Student: The target is Endonuclease VII: MSDAAKGNPGYRSQDKGHKRKPCIDCVAESEINGTPLPRRKAPYPGPRCHTHSRLKKNQRRDMTREQRWERVYSISADQYWAIYEAQNGCCAICQKSKGLSKKLSVDHDHSCCSGPTSCGNCVRSLLCTMCNRFLGHIGDSVEAAQRMVDYLVDPPGRRVLDNWED
The starting minibinder is: MSFFERLRSVYVARLLERLAQGQNPYKAVLVLKYELEELARGASPEQREDYAEVIRELMRMKQEYLRRRAAQ

Predicted starting complex, target first:
Amino acid sequence: MSDAAKGNPGYRSQDKGHKRKPCIDCVAESEINGTPLPRRKAPYPGPRCHTHSRLKKNQRRDMTREQRWERVYSISADQYWAIYEAQNGCCAICQKSKGLSKKLSVDHDHSCCSGPTSCGNCVRSLLCTMCNRFLGHIGDSVEAAQRMVDYLVDPPGRRVLDNWED
Amino acid sequence: MSFFERLRSVYVARLLERLAQGQNPYKAVLVLKYELEELARGASPEQREDYAEVIRELMRMKQEYLRRRAAQ
């Protein structure tokens, strides 16, 4: 009863704490850091105080490609940017340089992890969307890629046309 | 101040600012490196070496930052 906080929340806050449940994230942080629990409480009906509710919302909205890379592809932001540098800032296949404004997709070997996520060990490199889709079109196949080389070197249509007789 | 010392002063300060704002250290150096490389394409041969030396210093600063971070 003796402690009136700024903002006078009324008689239900007779101690420094409110009668509402504590914010779940404030409790977790207090336990991890060994610090006193903040006075702010979760508003009805939510489990988090306004501060942590806003931070959680921002984390969801601000899920950057850097944070997503770790969650989806099991590589850190450091690893992503190190690969980017090793590729000279461009797609590993087409080698078009767009600088840092053009984001590259993380490519992984689907024979290791068949879905959209990677264990990290099957990450290959960074590709633009078009090259990433193109690998899918040719089935990630070295043999199919070799057929494309053979085609460009010796297209069968040219053999027919160059030998065409009237 | 020499061209090199002026260039170095600007880019070292920019790297420190990006790191203080929490930008990934590899990304921060790459952004500045590519900017310096673009500027260097229009520069005299002597100035091109100054650009290259500033880039090397930014990369050394990155490695030291990573070493300190890992030690914590």
Every structure here is a prediction, and each verdict on binding is computed from the modelled interface rather than measured.

Round one changes the binder's Asn24 to Glu and Tyr26 to Arg. Loop residue Asn24 touches the target's Ala77 and Trp81 and hydrogen-bonds to Asp78, while Tyr26, on helix 2, lies against Asp78, Trp81 and Ala82. What happens?

Tutor: Computed binding goes up, and this becomes the parent. The binder shifts, with Glu24 against the target's Trp81, and Arg26 forming a salt bridge to Asp78 while touching Trp81 and Glu85. A positive charge plausibly suits this acidic patch, though neither mutation is tested alone.

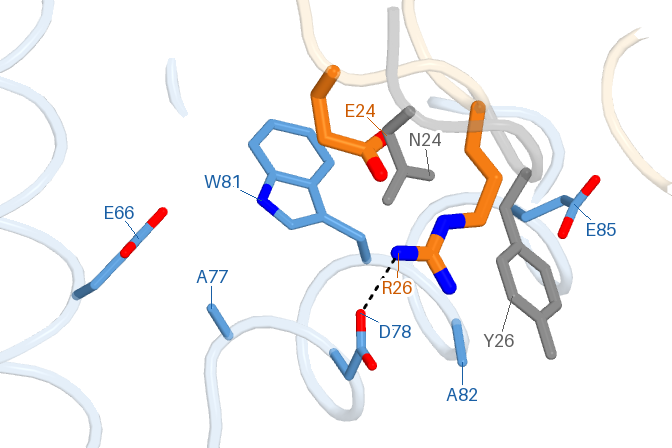
Tyr26 to Arg and Asn24 to Glu, with old side chains gray, new ones orange, and target residues including Asp78, Trp81 and Glu85 blue. Throughout, dashed lines are the polar contacts of just the one model drawn; only those that persist from model to model count as bonds in the text.

Student: What about Gln23 to Met in the binder's loop, where glutamine makes no lasting contact?

Tutor: Predicted affinity is about the same, so the parent stays. Methionine finds no steady partner either, which probably explains it.

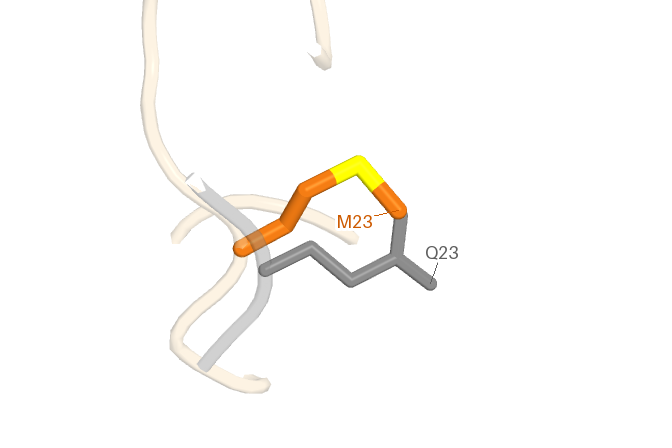
Gln23 to Met, with no target residue near enough to draw.

Student: The binder's Tyr34, on helix 2, hydrogen-bonds to the backbone of target Asn88 and touches Ser97 and Leu100. And Tyr34 to Glu?

Tutor: That is predicted to impair binding and is dropped. The variant has no reliable placement on the target. A charged carboxylate is probably a poor substitute for a ring beside leucine.

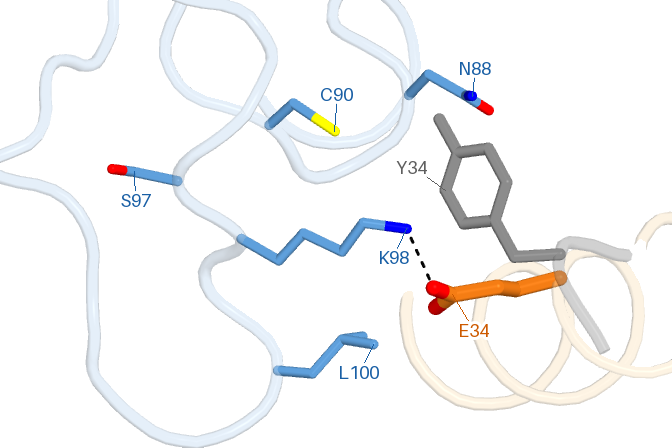
Tyr34 to Glu near the target's Asn88, Ser97 and Leu100.

Student: Next come Leu16 to Ala, Arg26 to Tyr, Lys27 to Arg and Leu30 to Gln. Leu16 has no steady partner, and Arg26 pairs with target Asp78. Lys27 touches the target's Trp81 and Tyr84 and hydrogen-bonds to Leu100's backbone; Leu30 meets Tyr84 and Asn88.

Tutor: Computed binding drops sharply, and the parent stands. The complex is too uncertain to read contacts from. Losing both charge and nonpolar packing on helix 2 could be responsible, but the mutations cannot be separated.

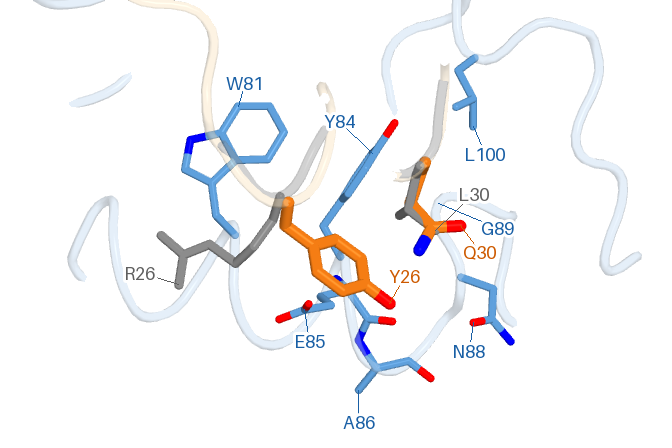
Arg26 to Tyr and Leu30 to Gln, overlaid on the parent's pose near target Trp81, Tyr84 and Glu85.

Student: How does Arg26 to Glu fare alone? The arginine pairs with the target's Asp78 and lies against Trp81 and Glu85.

Tutor: It is predicted to bind far more weakly and is discarded. No dependable pose emerges, plausibly because a negative charge would face the target's acids.

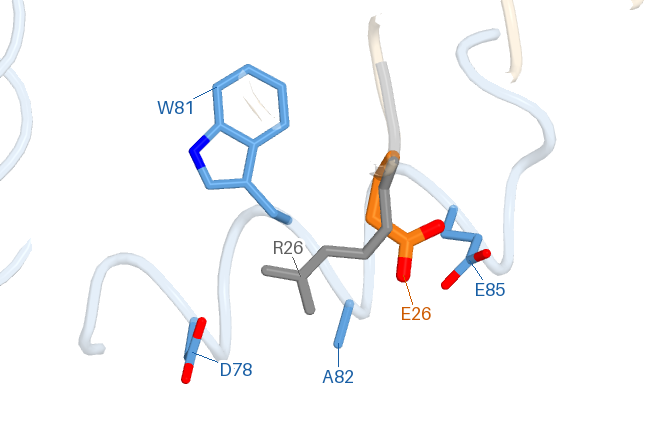
Arg26 to Glu, overlaid on the parent's pose near target Asp78, Trp81 and Glu85.

Student: Now take Glu24 to Ile with Arg26 to Leu. Both old residues touch target Trp81, and the arginine also bridges to Asp78.

Tutor: Predicted affinity falls steeply, so neither is kept. The binder's placement is uncertain. Nonpolar side chains might suit tryptophan, but they cannot replace a salt bridge, which may be the problem.

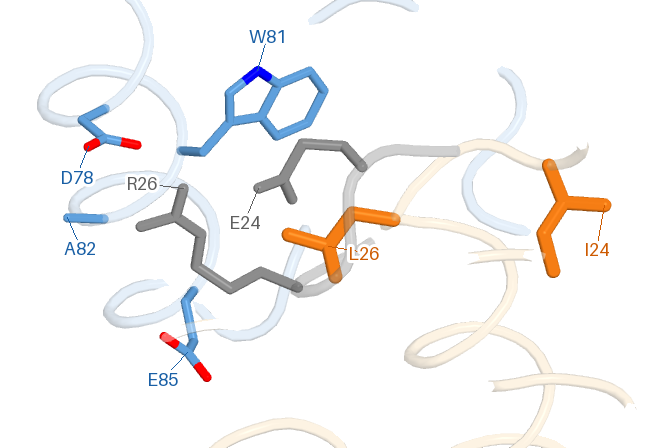
Glu24 to Ile and Arg26 to Leu, overlaid on the parent's pose near target Asp78 and Trp81.

Student: This round combines Glu24 to Asp, Leu30 to Ile, Val31 to Asn and Lys62 to Arg. On the target, Glu24 touches Trp81, Leu30 meets Tyr84 and Asn88, Val31 meets Leu100, and Lys62, from helix 3, pairs with Glu85.

Tutor: The set is predicted to impair binding severely and is left behind. Without a trustworthy model, the cause is unclear. Most of these swaps look conservative, but asparagine would put a polar group against the target's Leu100.

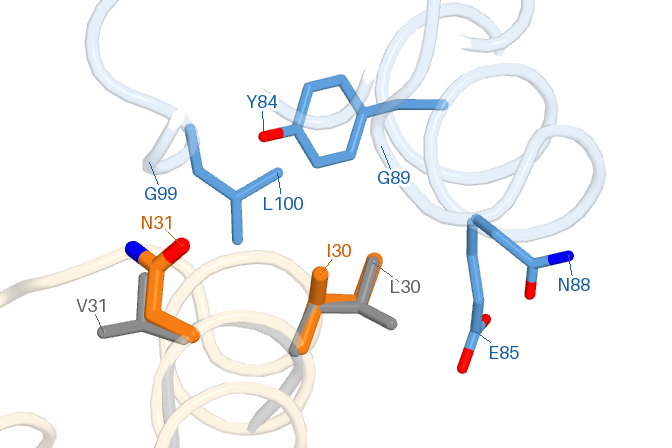
Leu30 to Ile and Val31 to Asn, overlaid on the parent's pose near target Tyr84, Asn88 and Leu100.

Student: What of Arg26 to Lys, at the position touching the target's Asp78, Trp81 and Glu85?

Tutor: Computed binding goes down a long way, and arginine stays. The variant settles into no convincing pose. Charge alone seems insufficient; arginine's longer reach and flat guanidinium group, with its several hydrogen-bond donors, may matter too.

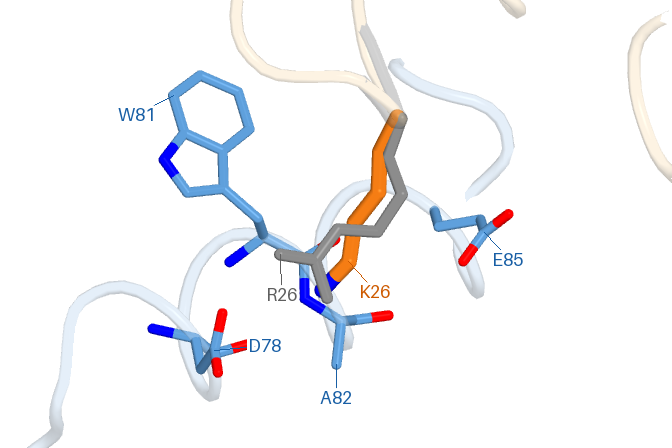
Arg26 to Lys, overlaid on the parent's pose near target Asp78, Trp81 and Glu85.

Student: Then come Arg26 to Leu, Lys27 to Met, Leu30 to Ala and Arg69 to Lys. Arg26 bridges to target Asp78, which Arg69 only grazes. Lys27 contacts the target's Trp81, Tyr84 and Leu100, and Leu30 contacts Tyr84 and Asn88.

Tutor: This variant is predicted to bind much more weakly, leaving the parent unchanged. Its pose is unresolved. Losing Arg26 could suffice, judging by the single swaps, so we learn little about the others.

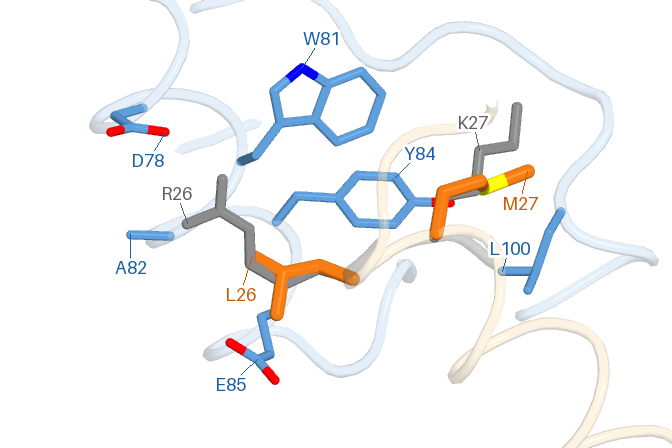
Arg26 to Leu and Lys27 to Met, overlaid on the parent's pose near target Asp78, Trp81 and Tyr84.

Student: The binder's Leu30 rests against target Tyr84 and Asn88. What does Leu30 to Phe do?

Tutor: Predicted affinity rises, giving a new parent. Phenylalanine keeps those neighbours and adds the target's Glu85 and Gly89, while binder Tyr34 gains a hydrogen bond to Gly89's backbone. The broader ring probably covers this surface more fully.

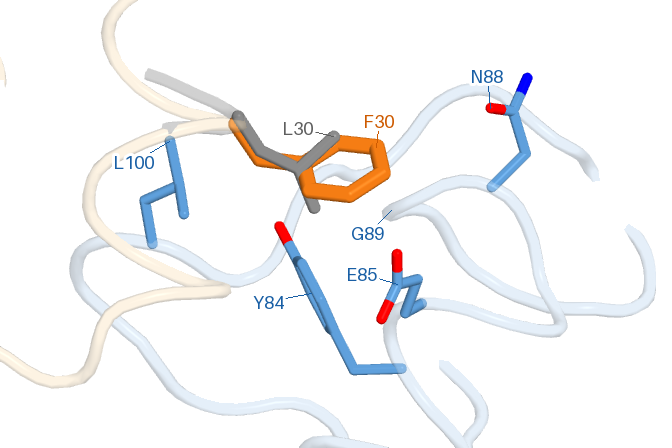
Leu30 to Phe among the target's Tyr84, Glu85, Asn88 and Gly89.

Student: And Glu24 to Asn, restoring the starting residue? The glutamate touches target Trp81.

Tutor: It is predicted to improve binding and is carried forward. Asn24 keeps Trp81 and hydrogen-bonds to target Asp78; a neutral donor likely suits that acid better than another acid does. The binder's Lys27 also pairs with target Asp62, while Arg26 loses its Asp78 bridge. This suggests that arginine drove the first round's gain.

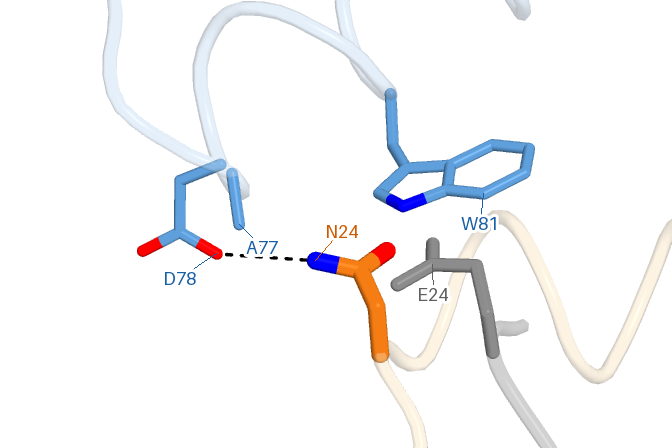
Glu24 to Asn beside the target's Ala77, Asp78 and Trp81.

Student: Consider Gln21 to Asp, Gln23 to Met, Asn24 to Ser and Gln63 to Glu. Gln21, on helix 1, makes a backbone hydrogen bond with target Gln59, and Asn24 contacts Asp78 and Trp81. The other glutamines have no steady partners.

Tutor: Computed binding goes up, and all four enter the parent. The binder repositions: Asp21 pairs with the target's Lys56, Met23 lies against Gln59 and Met63, and Ser24 retains the Asp78 hydrogen bond and Trp81 contact. Glu63 finds no partner. On helix 1, Leu7 and Val10 now reach target Ile32, with Val10 also touching Ala28. The wider interface may explain the gain, but no single mutation can claim it.

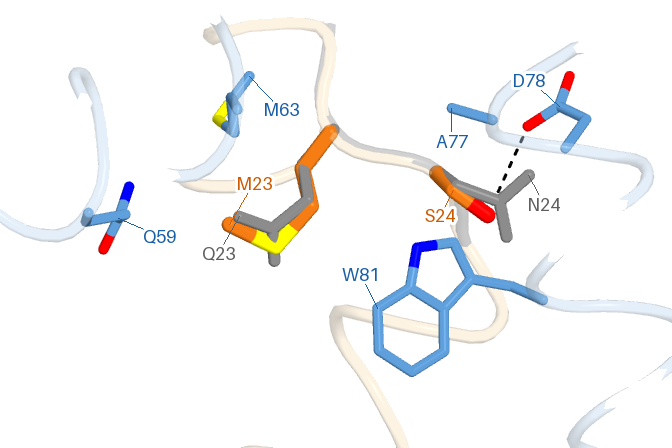
Asn24 to Ser and Gln23 to Met, with the old binder overlaid on the new pose, near target Gln59, Met63, Asp78 and Trp81.

Student: In this pose, binder Tyr34 hydrogen-bonds to target Tyr84 and touches Lys98 and Leu100. What does Tyr34 to Glu do here?

Tutor: Predicted affinity falls, so tyrosine stays. Glu34 makes no lasting contact despite the nearby lysine, and binder Phe30 loses target Glu85. The ring's packing and its hydroxyl are probably both missed.

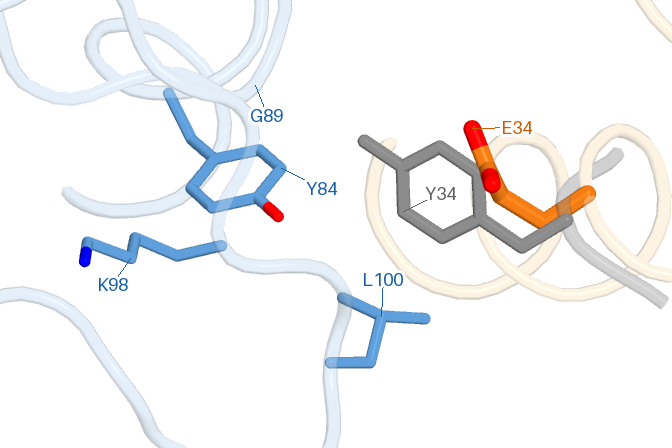
Tyr34 to Glu near the target's Tyr84, Lys98 and Leu100.

Student: On helix 1, the binder's Arg18 hydrogen-bonds to target Gln59. How about Arg18 to His?

Tutor: The variant is predicted to bind more tightly and becomes the parent. His18 only brushes the target's Lys56 and Gln59, so its own contacts do not explain this. Binder Arg14 gains a salt bridge to target Glu29, and removing a positive charge near Lys56 may also help.

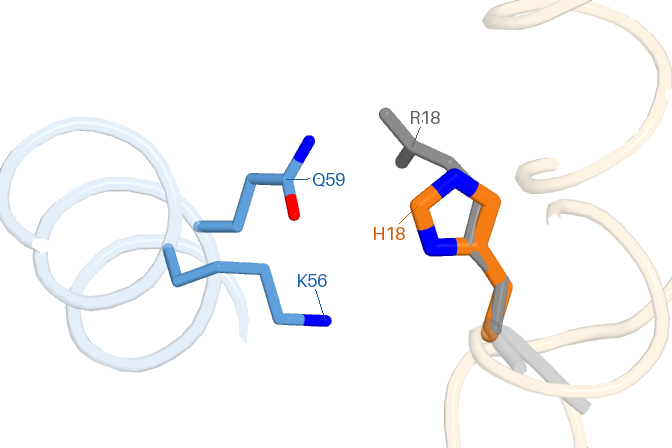
Arg18 to His beside the target's Lys56 and Gln59.

Student: Next are Phe30 to Met and Tyr34 to Phe. Phe30 touches the target's Tyr84, Glu85 and Gly89; Tyr34 hydrogen-bonds to Tyr84 and meets Lys98 and Leu100.

Tutor: Computed binding goes down heavily, and both are dropped. Met30 touches the target's Tyr84, Glu85 and Asn88, while Phe34 touches Tyr84, Gly89, Lys98 and Leu100. With so much packing retained, the lost ring at 30 or hydroxyl at 34 may be responsible, or both.

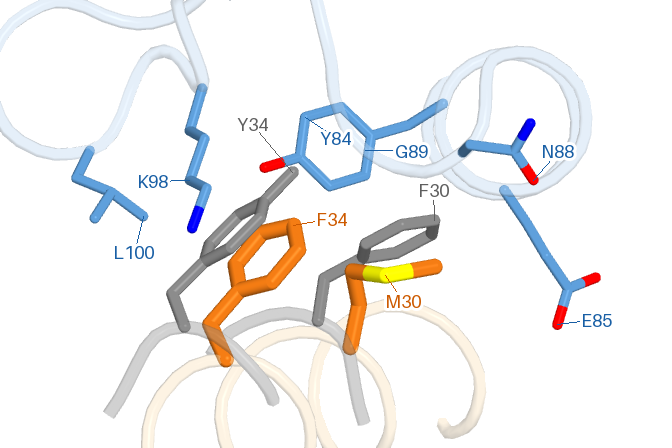
Phe30 to Met and Tyr34 to Phe near the target's Tyr84, Glu85, Gly89 and Leu100.

Student: What about Arg26 to Tyr with Glu63 to Lys? Arg26 now touches target Trp81 and Ala82 and pairs with Glu85, an acid that binder Glu63 also sits near.

Tutor: Together they are predicted to impair binding, so the parent holds. Tyr26 lies against the target's Asp78, Trp81 and Ala82, and Lys63 has no steady partner. Losing the salt bridge probably outweighs any relief from repulsion.

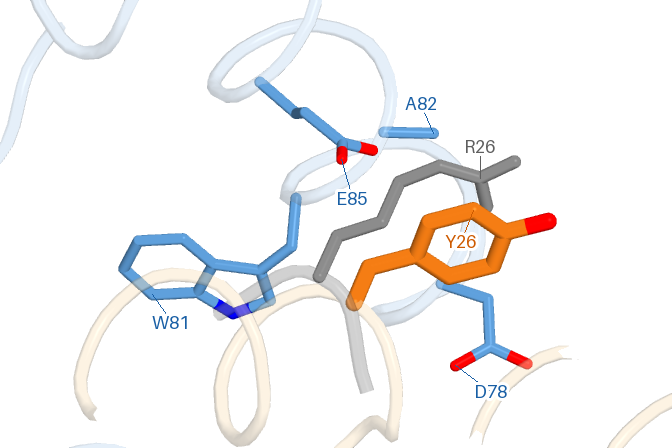
Arg26 to Tyr near the target's Asp78, Trp81, Ala82 and Glu85.

Student: Now Pro25 to Asn with Tyr34 to Glu. Pro25 just grazes target Asp78, and Tyr34 contacts Tyr84, Lys98 and Leu100.

Tutor: Predicted affinity falls sharply, and neither is adopted. Asn25 has no lasting contact, Glu34 scarcely reaches target Leu100, and binder Arg14 loses its bridge to Glu29. Removing tyrosine probably costs again, and proline may help shape the start of helix 2.

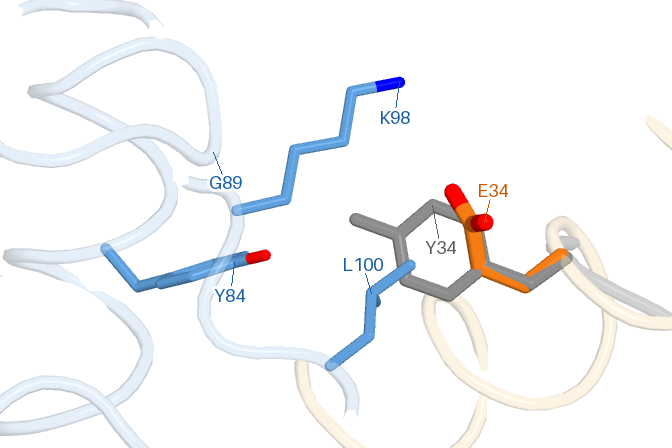
Tyr34 to Glu near the target's Tyr84, Gly89, Lys98 and Leu100.

Student: And Arg26 to Tyr alone, replacing the residue that touches target Trp81 and Ala82 and pairs with Glu85?

Tutor: It is predicted to bind much more weakly and is not kept. Tyr26 meets the target's Asp78, Trp81 and Ala82 but makes no salt bridge. The binder's Met23, Ser24 and Lys27 also lose packing, suggesting that arginine helps seat its neighbours. The milder drop alongside Glu63 to Lys hints that this swap partly compensates.

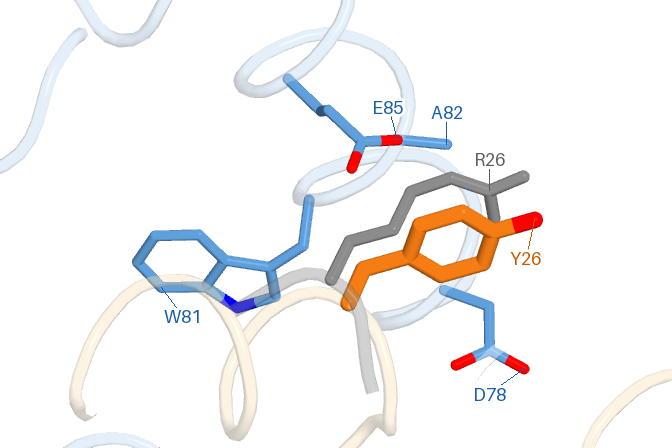
Arg26 to Tyr beside the target's Asp78, Trp81, Ala82 and Glu85.

Student: Which design comes out best overall?

Tutor: The parent made by Arg18 to His, with a confidently modelled interface and far stronger predicted binding than the start. It also carries Asp21, Met23, Ser24, Arg26, Phe30 and Glu63.

Its sequence is: MSFFERLRSVYVARLLEHLADGMSPRKAVFVLKYELEELARGASPEQREDYAEVIRELMRMKEEYLRRRAAQ

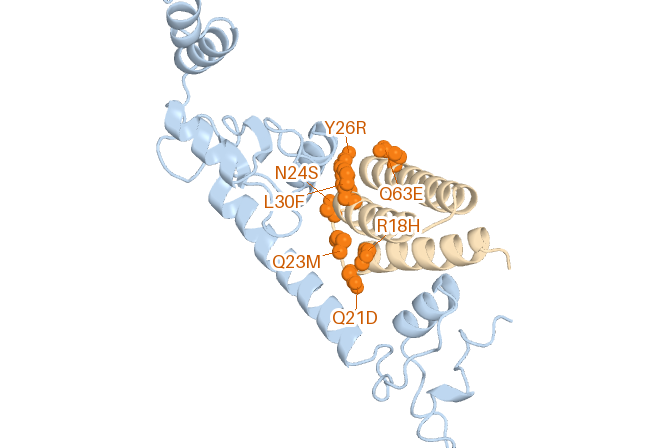
The final complex, with the target pale blue, the binder pale orange, and side chains that differ from the start as orange spheres.

Student: So what does this target want from a binder?

Tutor: The predictions favor a binder whose helix 2 lies along the target's Trp81, Tyr84 and Glu85. They favor arginine at binder position 26 beside the acidic patch, phenylalanine at 30 against Tyr84 and Gly89, and tyrosine at 34 reaching Tyr84, Lys98 and Leu100. At 24, a small neutral hydrogen-bond donor suits target Asp78.

Around this core, the modelled binder places Leu7, Val10 and Tyr11 against target Ile32, and Met23 against Met63. Its Arg14, Lys27, Lys62 and Arg69 pair with target acids, while Glu17 and Asp21 meet target Lys56, though these supporting contacts are not tested individually.

The predictions argue against replacing Arg26, even with lysine, against glutamate at 24 or 34, and against giving up the ring at 30 and the hydroxyl at 34 together.